The target is the heterocyst differentiation ATP-binding protein HepA from Rhodobacterales.

Target sequence: MTEPDLRARLTLLPQRTALVAGSIRKNLALSRDDLDDTEAWAALQAAALDGVIRAKGGLDAPLGEAGAGLSGGEARRLALARALLRRPRVLLLDEPTEGLDPVTAARALHGIRAYLPDAAILTTSHRSAELGWADRVILLT

Starting minibinder sequence: MYIYFSDKMEKLEKEDPEAFELLRAFVEYYFKKPPGERQAFIDENGPKGLGEAILAEGRKIIEENQ

Backbone model:
Amino acid sequence: MTEPDLRARLTLLPQRTALVAGSIRKNLALSRDDLDDTEAWAALQAAALDGVIRAKGGLDAPLGEAGAGLSGGEARRLALARALLRRPRVLLLDEPTEGLDPVTAARALHGIRAYLPDAAILTTSHRSAELGWADRVILLT
Amino acid sequence: MYIYFSDKMEKLEKEDPEAFELLRAFVEYYFKKPPGERQAFIDENGPKGLGEAILAEGRKIIEENQ
């Protein structure tokens, strides 16, 4: 992996993310020009959102402005799936599990590592229960 | 607030120590900011080219501390 490659493959998922009106597919496709359904579902599964999206009618399920139709946690996970589809080498996640129950949070964290096994990943959280996911932990005060 | 790292962060440091130093400077600066200030950086620099903006900000932080 070369320096230019690495610099081009850095992504940050901020605490608040913009979703666009249209559909689940439209939002995921913002990361990829040639998104296929198999990869779309894999990214949703990695974000622990695939069950929710199937229940809403699949990739063509409609979304309103600012992600209307999804809860805050669901919208954040859709944005996470979109970030995963960029296939970054370095991924910075600003409190990606905030608002999620512990089981869903654990699924998402493990799903991210499985989806991007070669990526350097940094996650912030207020939850000490997530220590088992990380290889190193630093407390910011 | 906790910062959690995957083991590939150490690999990044060995493979590209200059890029890692820029990233570290950005992370220490950005995540200490209040949420509104973090959002302002995103609004100003994203979504396209955000990775390059992050590393450029890291370089700026390092140079201003010299």
């Amino acid at each position: 992996m070369t320096e230019p490659d690495l610099r081009a493959r850095l992504t940050l998922l901020p605490q608040r993310t913009a979703l666009v009106a249209g559909s689940i597919r439209k939002n995921l496709a913002l990361s990829r020009d040639d998104l296929d359904d198999t990869e779309a579902w894999a990214a949703l599964q990695a974000a622990a959102l695939d069950g929710v999206i199937r229940a809403k009618g699949g990739l063509d399920a409609p979304l309103g402005e600012a992600g209307a139709g999804l809860s805050g946690g669901e919208a954040r996970r859709l944005a996470l799936a979109r970030a995963l589809l960029r296939r970054p080498r370095v991924l910075l996640l600003d409190e990606p599990t905030e608002g999620l129950d512990p089981v869903t949070a654990a699924r998402a964290l493990h799903g991210i590592r499985a989806y991007l096994p070669d990526a350097a990943i940094l996650t912030t959280s207020h939850r000490s229960a997530e220590l088992g996911w990380a290889d190193r932990v630093i407390l910011l005060t | 607030m906790y910062i959690y790292f995957s083991d590939k962060m150490e690999k990044l440091e060995k493979e590209d120590p200059e890029a890692f130093e820029l990233l570290r400077a950005f992370v220490e600066y950005y995540f200490k900011k209040p949420p509104g200030e973090r959002q302002a950086f995103i609004d100003e620099n994203g979504p396209k080219g955000l990775g390059e903006a992050i590393l450029a900000e890291g370089r700026k932080i390092i140079e201003e501390n010299q």

All structures and changes in binding are computational predictions, unconfirmed by measurement.

The binder with Met9→Gly and Asp16→Asn is predicted to match the starting design, which remains the template, the best design so far. Glycine gives up the packing of binder Met9 against target Ala120 and Leu122, while the new loop asparagine hydrogen-bonds to the backbone of target Met1. The effects may cancel, or both may be minor.

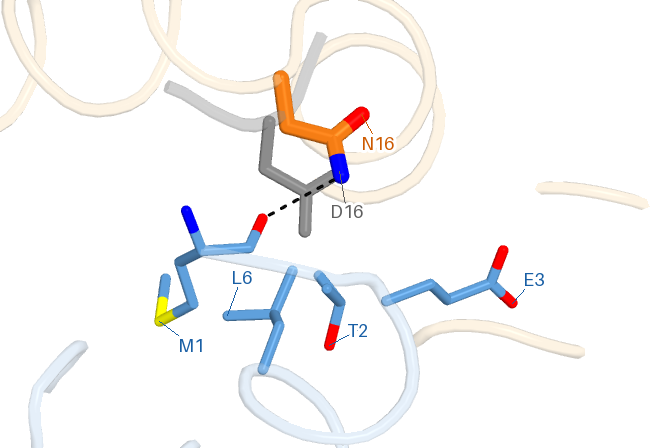
Asp16→Asn near target Met1 and Glu3, with the old side chain gray, the new one orange and target residues blue. Here and below, any dashes link polar atoms that lie close in one sampled model; the description keeps to bonds found in a majority of the models.

Once Ile3→Leu and Phe31→Tyr are introduced, the candidate becomes a weaker predicted binder. Leucine preserves the binder strand's contacts with target Leu122, Ile138 and Leu140. Tyrosine, in helix 2, still meets target Asp94 and Thr124 but loses Leu122. Its hydroxyl may suit this partly nonpolar site poorly, although neither mutation is tested alone.

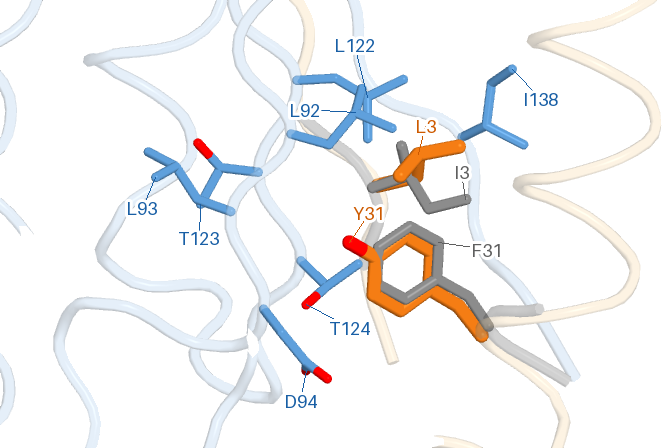
Ile3→Leu and Phe31→Tyr near target Asp94, Leu122, Thr124 and Ile138.

The binder is changed by Phe5→His and Lys8→Glu, with no net effect on computed binding. The more polar histidine leaves target Leu122, Arg136 and Ile138 for the loop at Pro117 to Ala119, and glutamate forms a salt bridge with target Arg89. New polar contacts may offset the lost packing, and the template stands.

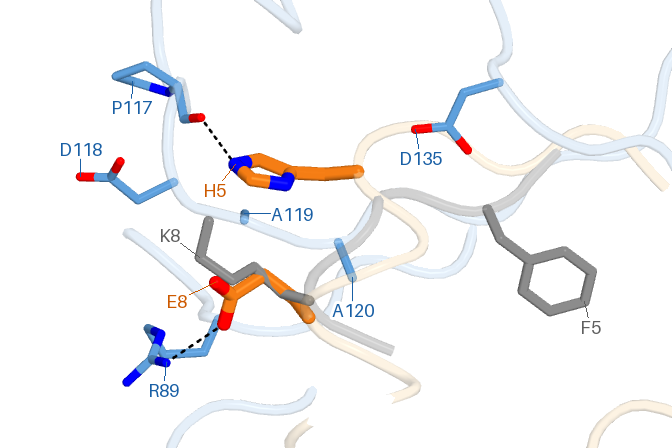
Phe5→His and Lys8→Glu near target Arg89, Pro117 and Asp135, with the old binder laid onto the new pose.

The candidate with Glu18→Lys and Tyr30→Leu is predicted to underperform the template by far. Binder position 18 has no stable target contact with either side chain. Binder Tyr30 rests against target Leu12, which the shorter leucine scarcely reaches, so losing the ring is the likelier cause.

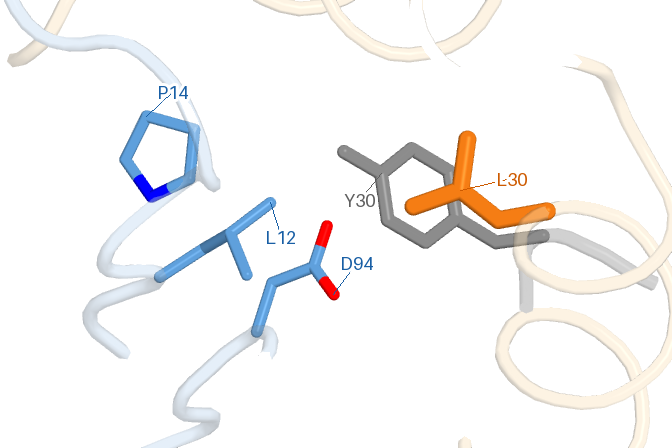
Tyr30→Leu near target Leu12, Pro14 and Asp94.

Once Met9→His and Gly51→Ile are introduced, modelled binding is neither tighter nor weaker, and neither is kept. Histidine loses contact with target Ala120 and Leu122, while isoleucine gives helix 4 a side chain that reaches target Leu6 and Arg7. As with glycine at position 9, the methionine's packing appears dispensable or replaceable by gains elsewhere.

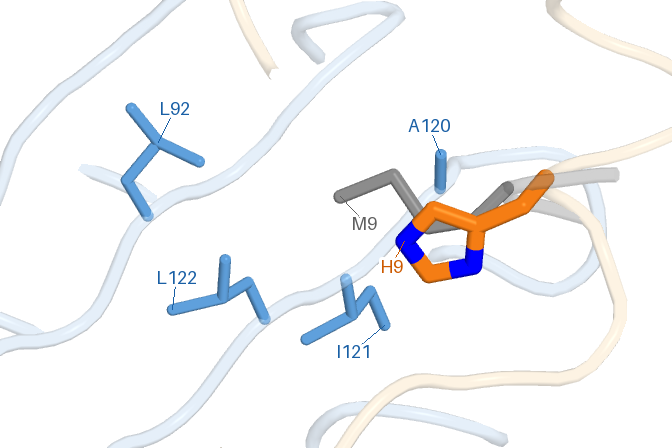
Met9→His near target Ala120 and Leu122.

The binder with Tyr2→Pro and Ile3→Ser is expected to underperform the template. The original residues pair with the backbones of target Ser125 and Ile138 and cover nearby side chains, whereas their replacements only graze the surface. Proline lacks an amide hydrogen for strand pairing and serine offers little nonpolar surface, so both plausibly contribute.

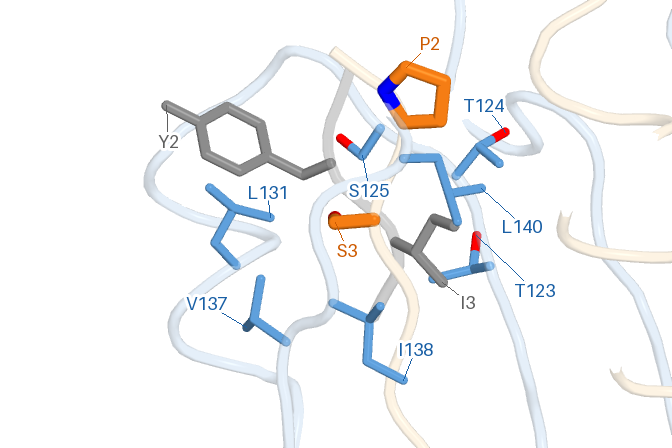
Tyr2→Pro and Ile3→Ser near target Ser125, Ile138 and Leu140.

Mutations Ile3→Asp and Met9→Leu are made next, and what follows is a predicted impairment. Leucine retains the methionine's contacts. Aspartate abandons target Leu122 and Leu140 for a salt bridge with Arg136, and binder Met1 and Tyr2 lose backbone hydrogen bonds. A charge at this hydrophobic position probably pulls the strand out of register.

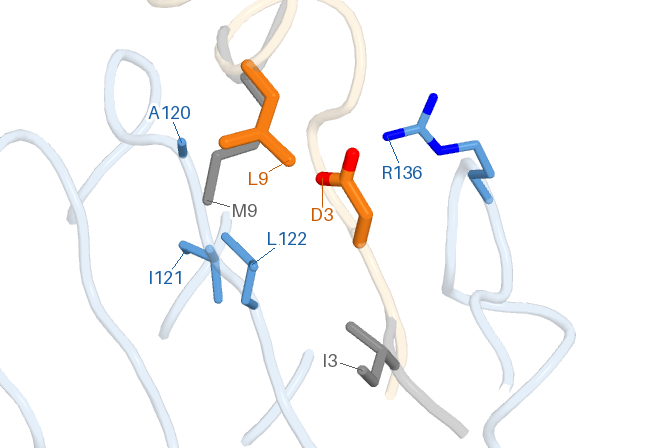
Ile3→Asp and Met9→Leu near target Leu122 and Arg136, with the old binder laid onto the new pose.

Once Phe5→Met and Lys32→Arg are introduced, the candidate becomes a tighter predicted binder and the new template. Flexible methionine keeps the ring's contacts with target Leu122, Arg136 and Ile138. Where lysine only brushed target Leu140, arginine lies against it and hydrogen-bonds to the backbone of target Thr141. This added anchor may explain the gain, though methionine could share the credit.

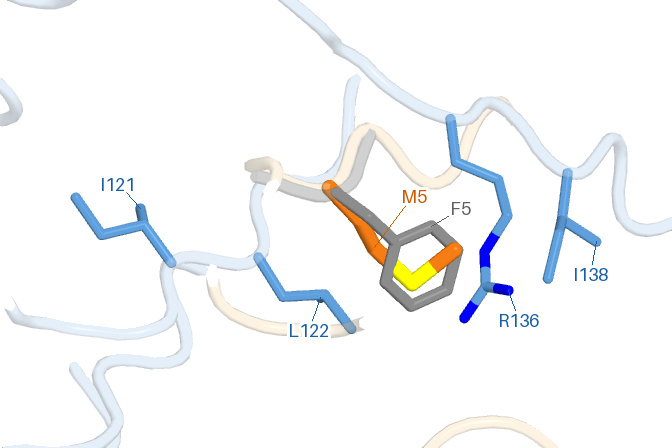
Phe5→Met near target Leu122, Arg136 and Ile138.

The binder is changed by Tyr30→Ala and Glu52→Asp, and computed binding is severely impaired. Aspartate adds a salt bridge with target Arg7, but alanine cannot reach target Leu12. Together with the earlier leucine at position 30, this suggests that the site needs a large ring.

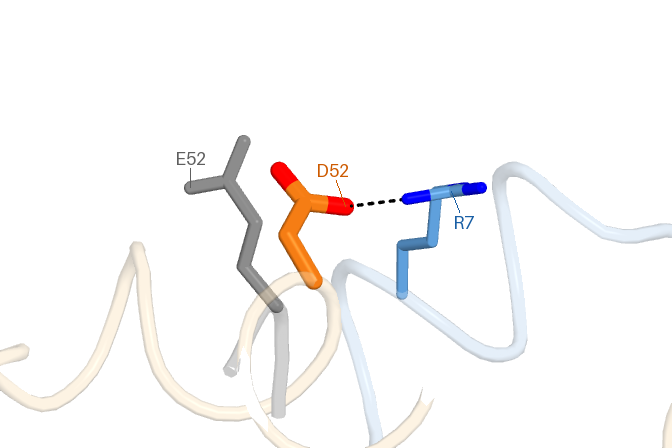
Glu52→Asp near target Arg7.

The candidate with Phe31→Tyr and Ile54→Leu is predicted to fall far below the template. Tyrosine keeps the contacts with target Asp94 and Thr124. Leucine, branched differently from isoleucine, holds target Leu10 but loses Leu12, as does binder Phe26. Poorer coverage of Leu12 may be responsible, although Phe31→Tyr also appeared in an earlier loss.

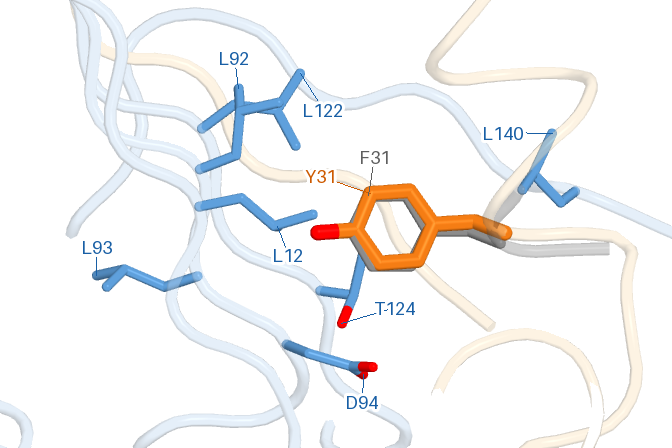
Phe31→Tyr near target Leu12, Asp94 and Thr124.

Once Phe26→Val and Arg38→Tyr are introduced, modelled binding becomes much weaker. The small valine loses target Leu12. Tyrosine reaches target Leu12 and Pro14 but, being neutral, cannot replace the arginine's salt bridges with target Asp94 and Glu95, and the hydrogen bond to target Gln15 also disappears. Either mutation could account for the decline.

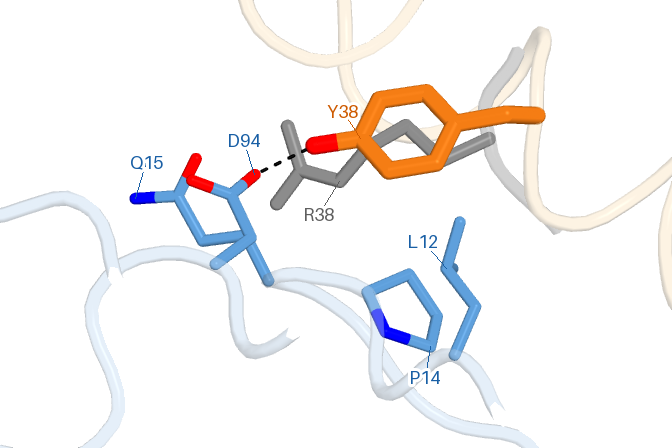
Arg38→Tyr near target Leu12, Pro14, Gln15 and Asp94, with the old binder laid onto the new pose.

The binder is changed by Phe26→Met and Gln39→Trp, and a large predicted impairment follows. Tryptophan keeps target Arg16 and adds a hydrogen bond to target Gln15, but methionine loses target Leu12, as does binder Ile42. Both replacements of Phe26 thus suggest that hydrophobicity without the ring's shape is insufficient.

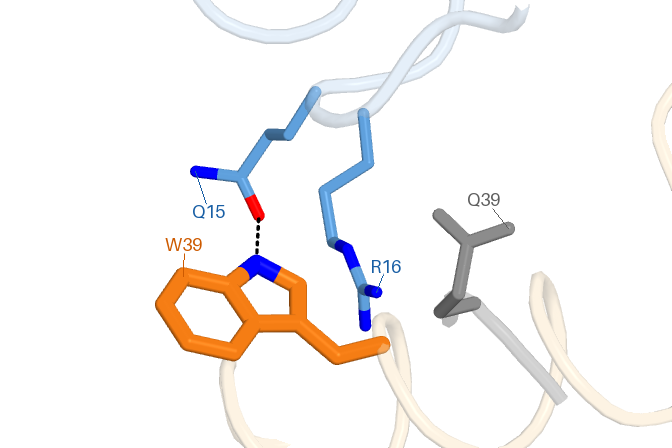
Gln39→Trp near target Gln15 and Arg16.

The binder with Ser6→Asn and Phe20→Tyr is predicted to outbind the template and replaces it. Asparagine preserves the serine's hydrogen bonds with target Ile121, and its longer side chain also bonds to the backbone of target Ala119 and contacts Ala120. Either ring at position 20 only skims target Arg136, so asparagine is the more plausible contributor.

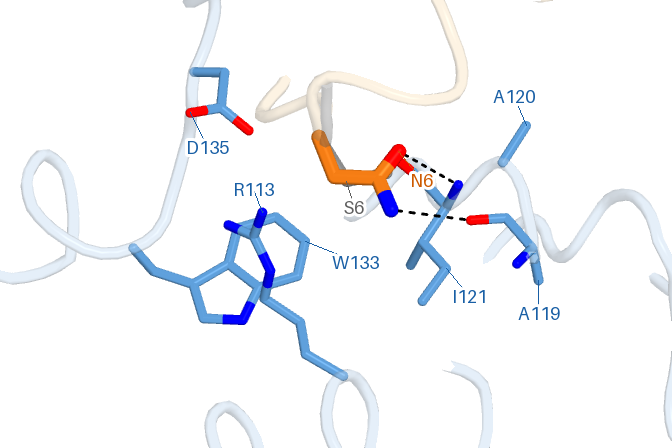
Ser6→Asn near target Ala119, Ala120 and Ile121.

Once Tyr4→Asp and Asn6→Asp are introduced, the candidate is expected to be a far weaker binder. Binder Tyr4 sits among target Ser125, Glu130, Leu131, Trp133, Ala134 and Val137. Of this packing, aspartate keeps only Leu131, and it brings a negative charge to a site containing a glutamate. Binder Asp6 trades the hydrogen bond to target Ala119 for a salt bridge with target Arg113.

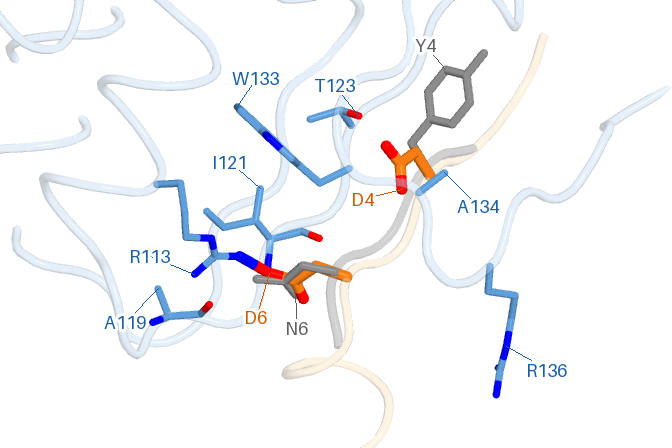
Tyr4→Asp and Asn6→Asp near target Arg113, Ile121 and Trp133.

The binder is changed by Tyr4→Phe and Asn6→Asp, which impairs predicted binding, though less severely. Phenylalanine retains the tyrosine's packing, and since this candidate differs from the previous one only at position 4, the ring appears valuable. The remaining deficit may reflect Asp6, the lost hydrogen bond from the tyrosine hydroxyl to the backbone of target Arg127, or both.

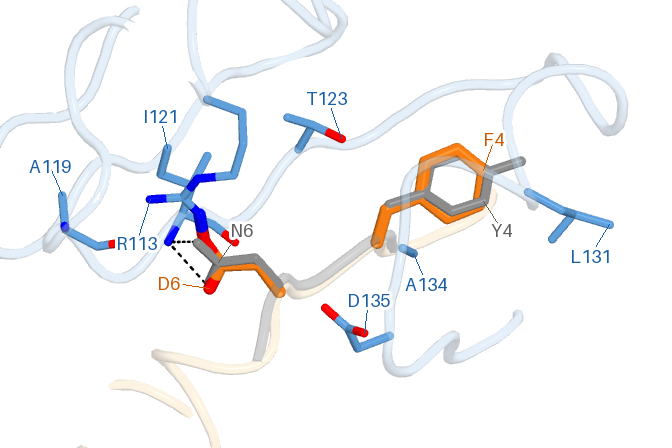
Tyr4→Phe and Asn6→Asp near target Arg113, Ile121 and Leu131.

The candidate with Val27→Ala and Glu52→Asp is predicted to outbind the template, and both mutations are kept. Alanine loses target Leu92 but retains Leu122, while binder Glu28 and Phe31 gain contacts with target Leu140 and Leu122, respectively, perhaps because helix 2 settles closer. Aspartate again forms a salt bridge with target Arg7. Their shares are unresolved, but this result points to Tyr30→Ala as the cause of the earlier loss involving Glu52→Asp.

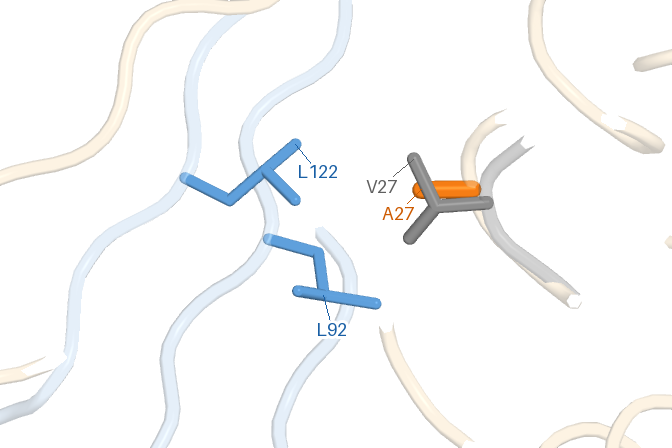
Val27→Ala near target Leu92 and Leu122.

This candidate is the best overall and is predicted to bind far better than the starting design, with a confidently modelled interface. It carries Phe5→Met, Ser6→Asn, Phe20→Tyr, Val27→Ala, Lys32→Arg and Glu52→Asp.

Final sequence: MYIYMNDKMEKLEKEDPEAYELLRAFAEYYFRKPPGERQAFIDENGPKGLGDAILAEGRKIIEENQ

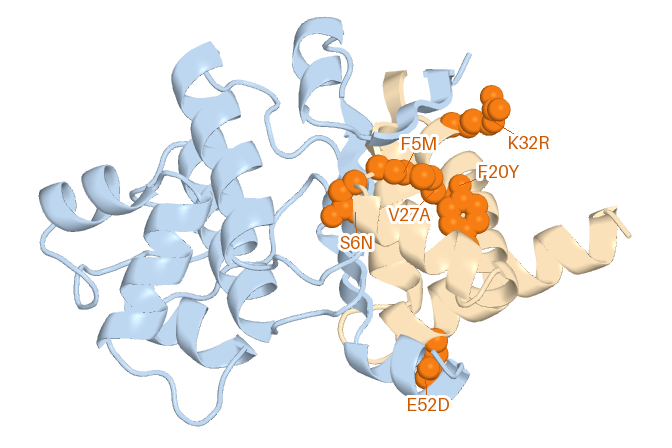
The final complex, with the target pale blue, the binder pale orange and side chains that differ from the start as orange spheres.

The predictions favor a binder whose first strand pairs with the target's backbone, with Tyr2, a hydrophobic Ile3 against target Leu122 and Leu140, and an aromatic Tyr4, followed by Met5 and a neutral, hydrogen-bonding Asn6. In the helices, they favor aromatic Phe26 and Tyr30 with branched Ile54 around target Leu12, a small residue at position 27 and phenylalanine at 31. Around this core, binder Arg32 reaches the backbone of target Thr141, binder Arg38 pairs with target Asp94 and Glu95, and binder Asp52 pairs with target Arg7. Because the mutations come in pairs, these individual preferences are inferences. The predictions disfavor proline or small polar residues at binder positions 2 to 4, any thinning of the packing around target Leu12, and new salt bridges gained at the expense of either region.